# Binder mutations against a Hyphomicrobium UrcA family protein

The target was a UrcA family protein from Hyphomicrobium.

Target sequence: MFASTHPTGLRLLIYVAAVLAPPGFAAAAPAVEATDAARSAVAQMTPHDVGSRYGQALGAIEICPGTQTTVKVPALNTLYTGAELQAFQTQAFRIYNAWIKLKQCAMVDDPSECKVVIEESCAAAITEIGPSGTVFPGLLEGPGR

Starting minibinder sequence: MKEKFKKNPPKIYKRLSKLPSLSSVDWIPILYEYFTNGFDDEEELEEFVVEVLKEYVDSSNSEEDIKDVVEIFKEVLKE

Folding the sequences together gives this model.
Amino acid sequence: MFASTHPTGLRLLIYVAAVLAPPGFAAAAPAVEATDAARSAVAQMTPHDVGSRYGQALGAIEICPGTQTTVKVPALNTLYTGAELQAFQTQAFRIYNAWIKLKQCAMVDDPSECKVVIEESCAAAITEIGPSGTVFPGLLEGPGR
Amino acid sequence: MKEKFKKNPPKIYKRLSKLPSLSSVDWIPILYEYFTNGFDDEEELEEFVVEVLKEYVDSSNSEEDIKDVVEIFKEVLKE
């Protein structure tokens, strides 16, 4: 309820808008394409499962040398609202934290076992979310292992 | 104590990674708890697997997935 009808001035508001952001991002074409690709890729996944892969991607770049996320990863943040956003974010956070703990090797008594688990986890991330990912292709790129 | 159920992490990972209904986002939490705590006995292992799978997997993972994970641990820890 805002409609004040006192335009004397002014108010003309003012109103808003984001409108202007866009253009400034004319290079946004890659972001829009990444958003469309992300939407297509998630069509058969729940927000929870997408959150798992988001957290995996962010965790993998912390642990796996030479890896980096693609533009699809931040595009995932634009897909959901409300309860779906909560499911996505909650799971993304859980998985990210589990991955980060591998980096700290808090899980192992022997550093050589920590190294093996890290190497296998990095290889799995590339297999699952790398360029030819079996679960969600194109979230992660880099040397692989 | 828990030390006797805390061996062969790479072997366990190798077997877990071949289960078709689970992926690395399921294994990493399981391995994290296993590396950190171990288990006192098979009952504790089953409770742990149920808890982790229920928390980290969105679905409908079946009682069979839980059984498969528990059997992998049992087989590897016996050898």

Nothing here was measured; every structure and outcome was computed.

## 1. p.Ser24Phe + p.Phe35Met + p.Tyr56Leu

In the binder's second helix, Ser24 hydrogen-bonded to target Gln56 and Glu128, while Phe35 lay against target Met107, Val108 and Val117. Third-helix Tyr56 contacted target Gln91, Arg94 and Ile95. The mutations were predicted to destabilize the complex, and the starting sequence remained the working design. No reliable pose emerged; losing the serine hydroxyl may have contributed.

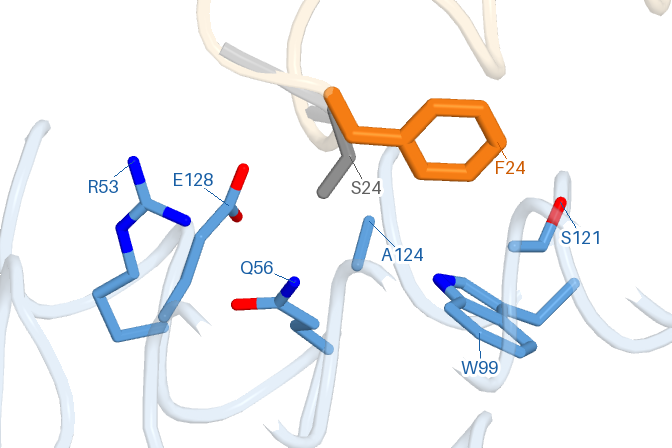
Binder p.Ser24Phe with target Gln56 and Glu128, showing the old side chain in gray, the new in orange and target residues in blue. Throughout, dashed lines are the polar contacts of just the one model drawn; the text follows the consensus of the predictions, so the two can differ.

## 2. p.Pro9Asn + p.Phe35Lys + p.Val57Gln

Binder Pro9, in the first helix, touched target Glu113, Phe35 covered the Met107 patch, and loop residue Val57 grazed target His48. The variant lost predicted affinity and was discarded. Its placement was uncertain, but lysine's charge may have suited that nonpolar patch poorly.

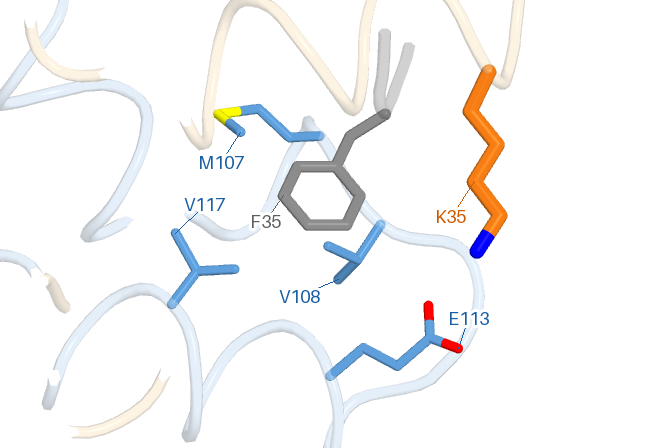
Binder p.Phe35Lys, overlaid on the earlier pose, with target Met107, Val108 and Val117.

## 3. p.Ser23Leu + p.Tyr56Trp + p.Asp58Asn

Binder loop residues Ser23 and Asp58 hydrogen-bonded to target Arg53 and Thr46, respectively, and Tyr56 rested on target Arg94 and Ile95. The mutant was expected to bind less avidly than the working design and was dropped. Without a trustworthy pose, leucine's inability to replace the serine's hydrogen bond was only one possible cause.

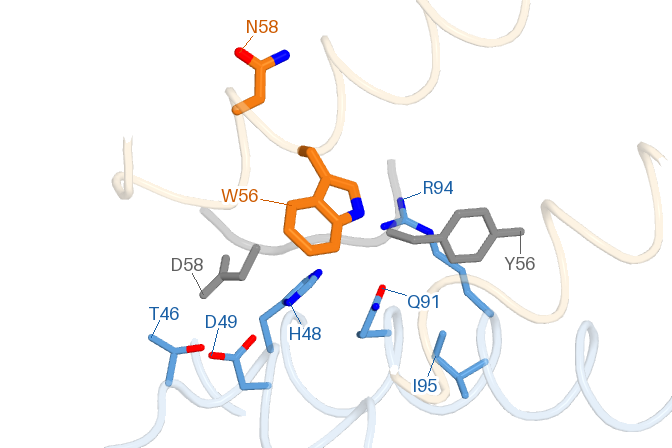
Binder p.Tyr56Trp + p.Asp58Asn, overlaid on the earlier pose, with target Thr46, Asp49 and Arg94.

## 4. p.Tyr13Ser + p.Val25Lys + p.Tyr56Glu

Binder Tyr13, in the first helix, leaned on target Glu120 and hydrogen-bonded to its backbone. Second-helix Val25 nestled among target Ser52, Arg53, Gln56 and Ile95, while Tyr56 met Arg94. According to the prediction, the variant bound worse than the working design, which stood. The docking was unresolved, though lysine near target Arg53 could have been repelled.

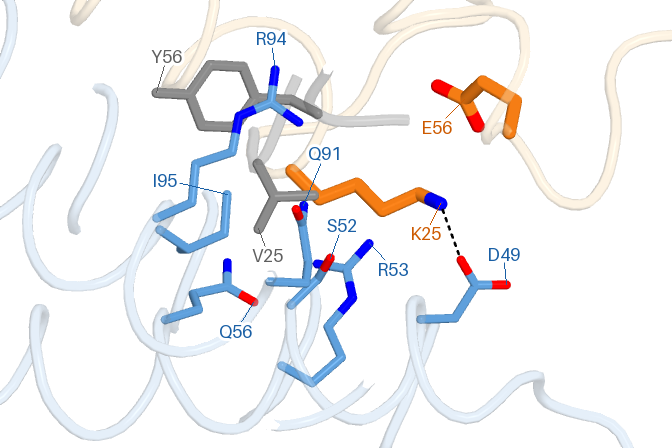
Binder p.Val25Lys + p.Tyr56Glu with target Arg53, Arg94 and Ile95.

## 5. p.Ile28Val + p.Tyr32Asp + p.Asp58Asn

Along the binder's second helix, Ile28 fitted against target Ala98, Trp99 and Leu102, and Tyr32 against Lys101. Asp58 bonded to target Thr46. This binder underperformed the working design in predicted binding and was set aside. No dependable pose resulted; the shorter valine may have underfilled the hydrophobic site.

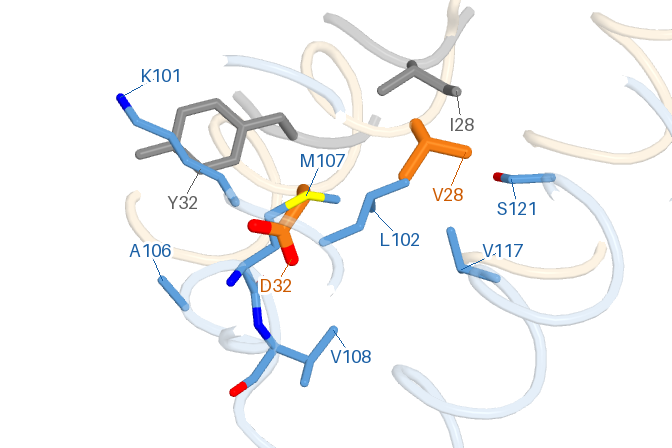
Binder p.Ile28Val + p.Tyr32Asp, overlaid on the earlier pose, with target Lys101 and Leu102.

## 6. p.Lys6Thr + p.Glu55Phe

Binder Lys6, in a loop, had no lasting target contact, and the backbone of third-helix Glu55 hydrogen-bonded to target Arg94. The pair destabilized the modelled complex and was rejected. The pose was uncertain, and the old contacts did not explain the loss.

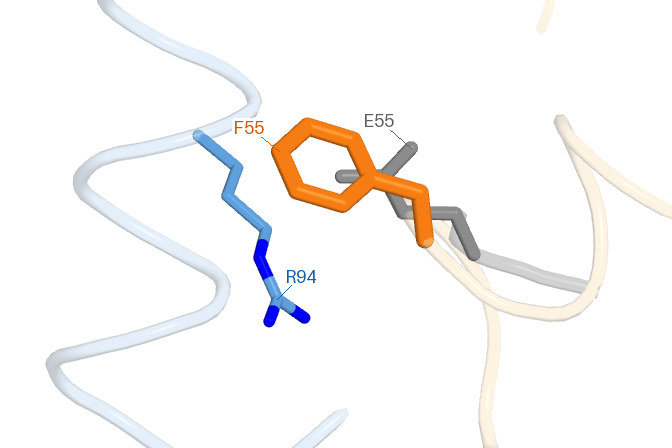
Binder p.Glu55Phe with target Arg94.

## 7. p.Pro9Asn + p.Tyr13Arg + p.Val25Asp

Binder Pro9 and Tyr13 touched target Glu113 and Glu120, respectively, while Val25 occupied the site beside Ile95. The variant lost predicted affinity and was not retained. It had no credible pose, but partly burying aspartate's charge could have been costly.

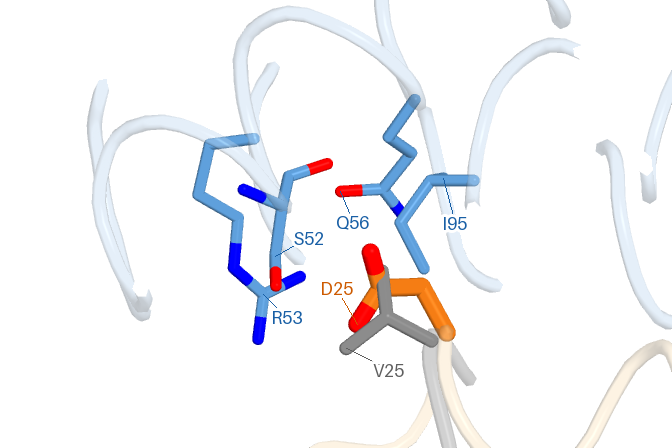
Binder p.Val25Asp with target Ser52, Arg53, Gln56 and Ile95.

## 8. p.Tyr13Met + p.Val25Asn

Binder Tyr13 engaged target Glu120, and Val25 made only packing contacts in the largely polar site around target Ser52. The mutant was expected to bind far more avidly and became the working design.

Met13 gave up the hydrogen bond but lay against target Val117 and Glu120. Asn25 still touched target Arg53, Gln56 and Ile95, and added hydrogen bonds to Ser52 and Trp99. A neutral amide plausibly satisfied these polar groups without the charge of lysine or aspartate, although its contribution could not be separated from methionine's.

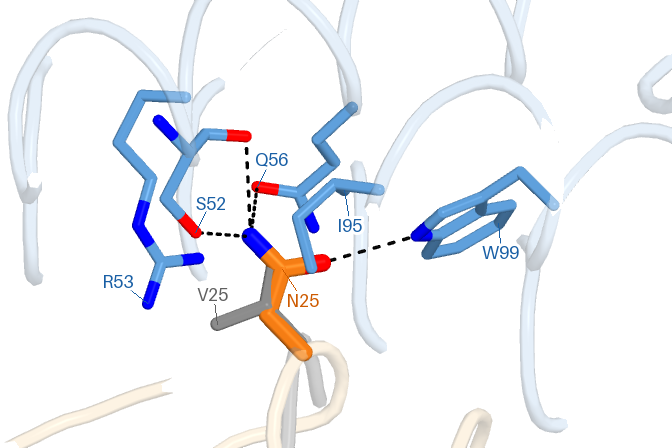
Binder p.Val25Asn with target Ser52, Gln56 and Trp99.

## 9. p.Pro10Met + p.Ser24Gln + p.Leu31Ile

First-helix binder Pro10 contacted target Glu113, Val116 and Val117, Ser24 bonded to Gln56 and Glu128, and second-helix Leu31 touched Met107. The prediction had this variant binding worse than the working design, which was kept.

Ile31 preserved its contact, but Met10 retained only target Val117. Gln24 lost the hydrogen bonds and lay against target Glu120, Ser121 and Ala124, while binder Asn25 and Trp27 also lost packing. Glutamine was probably too long to reproduce serine's geometry.

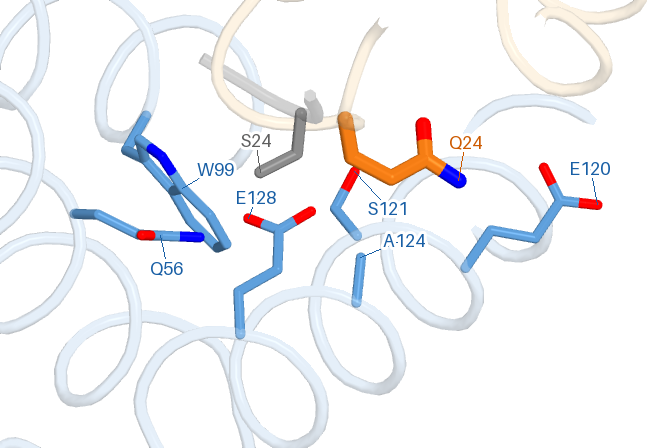
Binder p.Ser24Gln with target Gln56, Glu120, Ala124 and Glu128.

## 10. p.Pro29Met + p.Phe35His + p.Tyr56Gln

Second-helix binder Pro29 brushed target Ala98, Phe35 rested on Met107, and Tyr56 contacted Gln91 and Arg94. This binder roughly matched the working design in predicted binding and did not replace it.

Met29 reached target Arg94, and His35 hydrogen-bonded to Asp109 and the Ala106 backbone. However, Gln56 of the binder made only glancing contacts, and Asn25 lost its bond to the target's Ser52 backbone. Gains and losses may have cancelled.

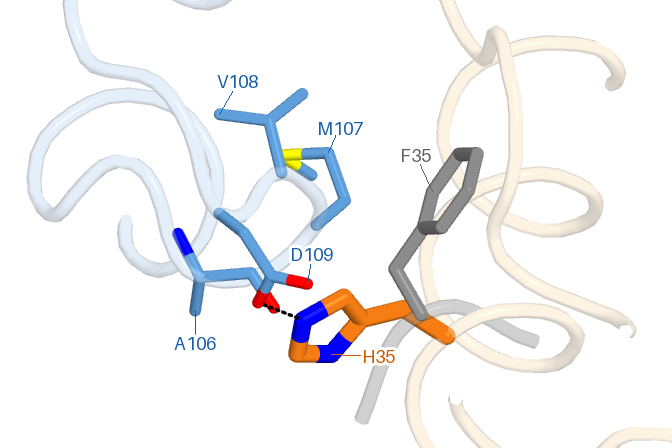
Binder p.Phe35His with target Ala106, Met107 and Asp109.

## 11. p.Lys6Thr + p.Ser24Lys + p.Tyr32Asp

Binder Lys6 lacked a steady partner, Ser24 bonded to target Gln56 and Glu128, and Tyr32 now hydrogen-bonded to Lys101. The mutations greatly destabilized the predicted complex and were discarded. No pose was convincing. Despite its charge complementing target Glu128, lysine may have been too long for serine's place.

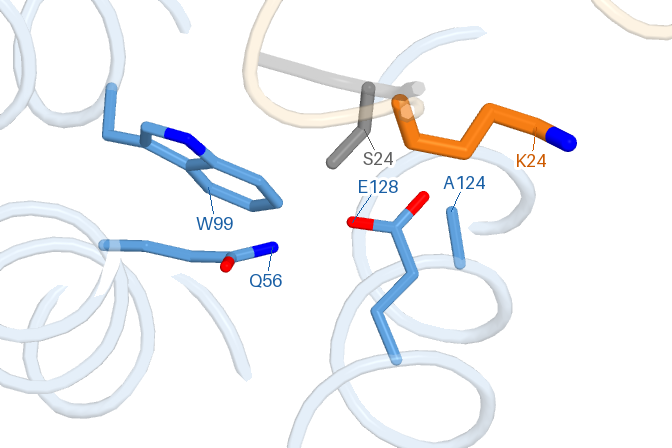
Binder p.Ser24Lys, overlaid on the earlier pose, with target Gln56, Trp99 and Glu128.

## 12. p.Pro10Ser + p.Pro29Ala + p.Glu55Leu

Binder Pro10 sat against target Glu113, Val116 and Val117, Pro29 skimmed Ala98, and the Glu55 backbone bonded to Arg94. The variant lost predicted affinity, leaving the working design in place.

Ala29 and Leu55 preserved the previous contacts. Ser10 gained hydrogen bonds to target Glu113 but lost Val117, suggesting that exposed polar bonds compensated poorly for nonpolar packing.

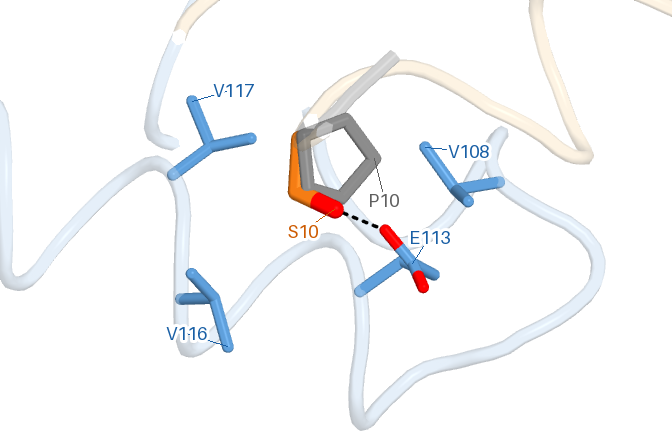
Binder p.Pro10Ser with target Glu113, Val116 and Val117.

## 13. p.Tyr32Asp + p.Phe35Leu + p.Thr36His

In the binder's second helix, Tyr32 bonded to target Lys101, Phe35 touched Met107, and Thr36 had no consistent partner. The mutant was expected to bind more avidly and became the working design.

Asp32 stayed against target Lys101, Leu35 met Cys105, and His36 lay on Lys101 while hydrogen-bonding to Gln104. Histidine's added reach may have helped. Aspartate complemented the lysine's charge, but had also appeared in two losing variants, so its own effect remained unclear.

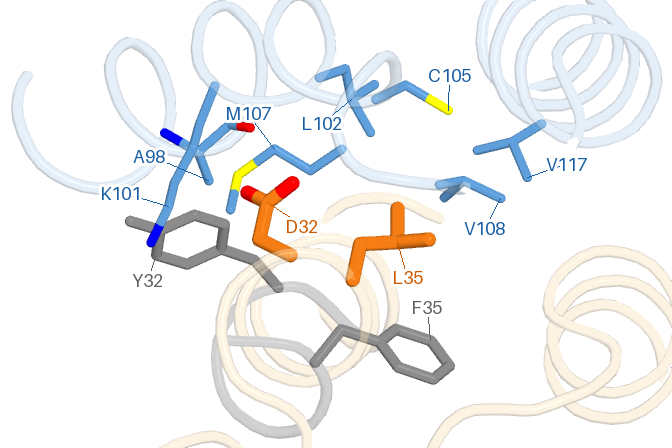
Binder p.Tyr32Asp + p.Phe35Leu with target Lys101, Cys105 and Met107.

## 14. p.Ser24Leu + p.Asp32Phe + p.Tyr56Trp

Binder Ser24 bonded to target Gln56 and Glu128, Asp32 adjoined Lys101, and the Tyr56 backbone bonded to Gln91 and Arg94. According to the prediction, the variant bound far worse than the working design, and it was dropped. No reliable pose formed. Larger nonpolar groups may have suited these polar surroundings poorly.

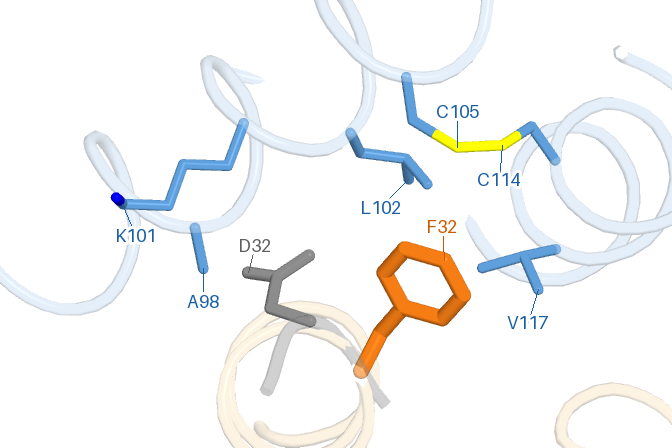
Binder p.Asp32Phe with target Ala98, Lys101 and Leu102.

## 15. p.Asn8Arg + p.Glu33Asp + p.Tyr56Phe

Binder loop residue Asn8 grazed target Glu113, second-helix Glu33 had no stable contact, and Tyr56 lay on Arg94. This binder fell far short of the working design in predicted binding and was rejected. Its placement was unresolved, and the old contacts offered no explanation, since tyrosine had bonded through its backbone rather than its hydroxyl.

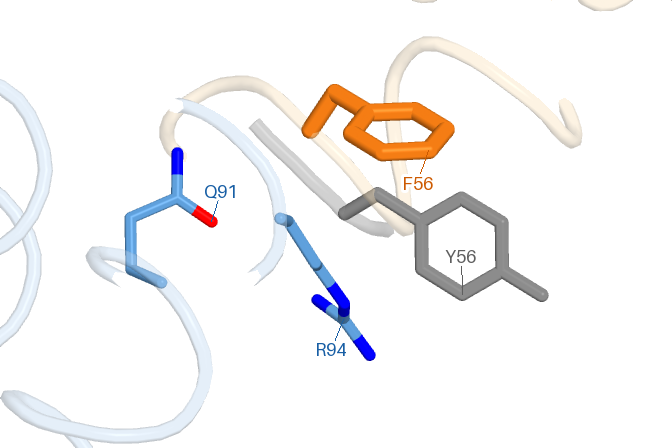
Binder p.Tyr56Phe with target Gln91 and Arg94.

## 16. p.Pro10Val + p.Leu31Tyr + p.Asp58Asn

Binder Pro10 touched target Glu113 and Val116, Leu31 scarcely reached Val117, and Asp58 lay near the like-charged Asp49. The mutations stabilized the predicted complex and were carried forward.

Val10 added target Val117, and Tyr31 packed against Leu102 and Val117, although binder His36 lost its bond to Gln104. Fuller coverage of this hydrophobic surface probably helped. Asn58 removed a likely repulsion, but its presence in two losing variants left its value uncertain.

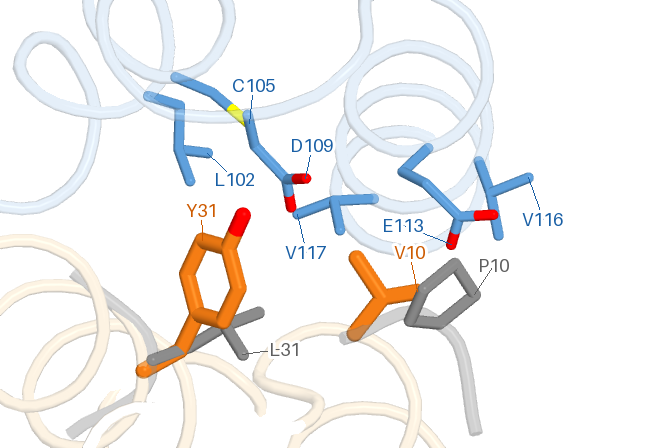
Binder p.Pro10Val + p.Leu31Tyr with target Leu102, Val116 and Val117.

## The final design and the target's preferences

The best design combined the mutations of steps 8, 13 and 16. It was predicted to bind far better than the starting sequence, with a confidently modelled interface.

Final sequence: MKEKFKKNPVKIMKRLSKLPSLSSNDWIPIYDEYLHNGFDDEEELEEFVVEVLKEYVNSSNSEEDIKDVVEIFKEVLKE

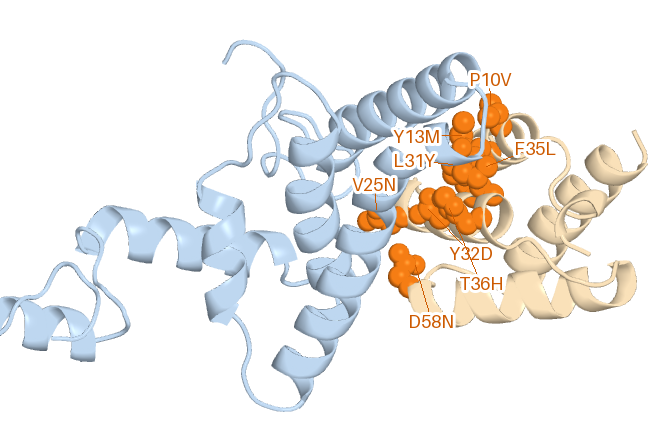
The final complex, with the target pale blue, the binder pale orange and side chains differing from the start as orange spheres.

The predictions favored a polar anchor beside a hydrophobic surface, though no mutation was tested alone. At the anchor, they favored small, neutral hydrogen-bonding residues on the binder: Ser23 for target Arg53, Ser24 for Gln56 and Glu128, and Asn25 for Ser52, Gln56 and Trp99.

For packing, they favored compact, nonpolar Val10 and flexible Met13 around target Val117, branched Ile28 against Ala98, Trp99 and Leu102, and aromatic Tyr31 spanning Leu102 and Val117. At the edge, binder Leu35 suited target Cys105 and Val108, polar Asp32 and His36 accompanied Lys101, and Tyr56 rested on Arg94.

The predictions argued against enlarging binder Ser24 or placing a charge at position 25, since every such variant fared worse. No variant replacing binder Tyr56 improved either, and new hydrogen bonds at positions 10 and 35 brought no net predicted gain in the combinations tried.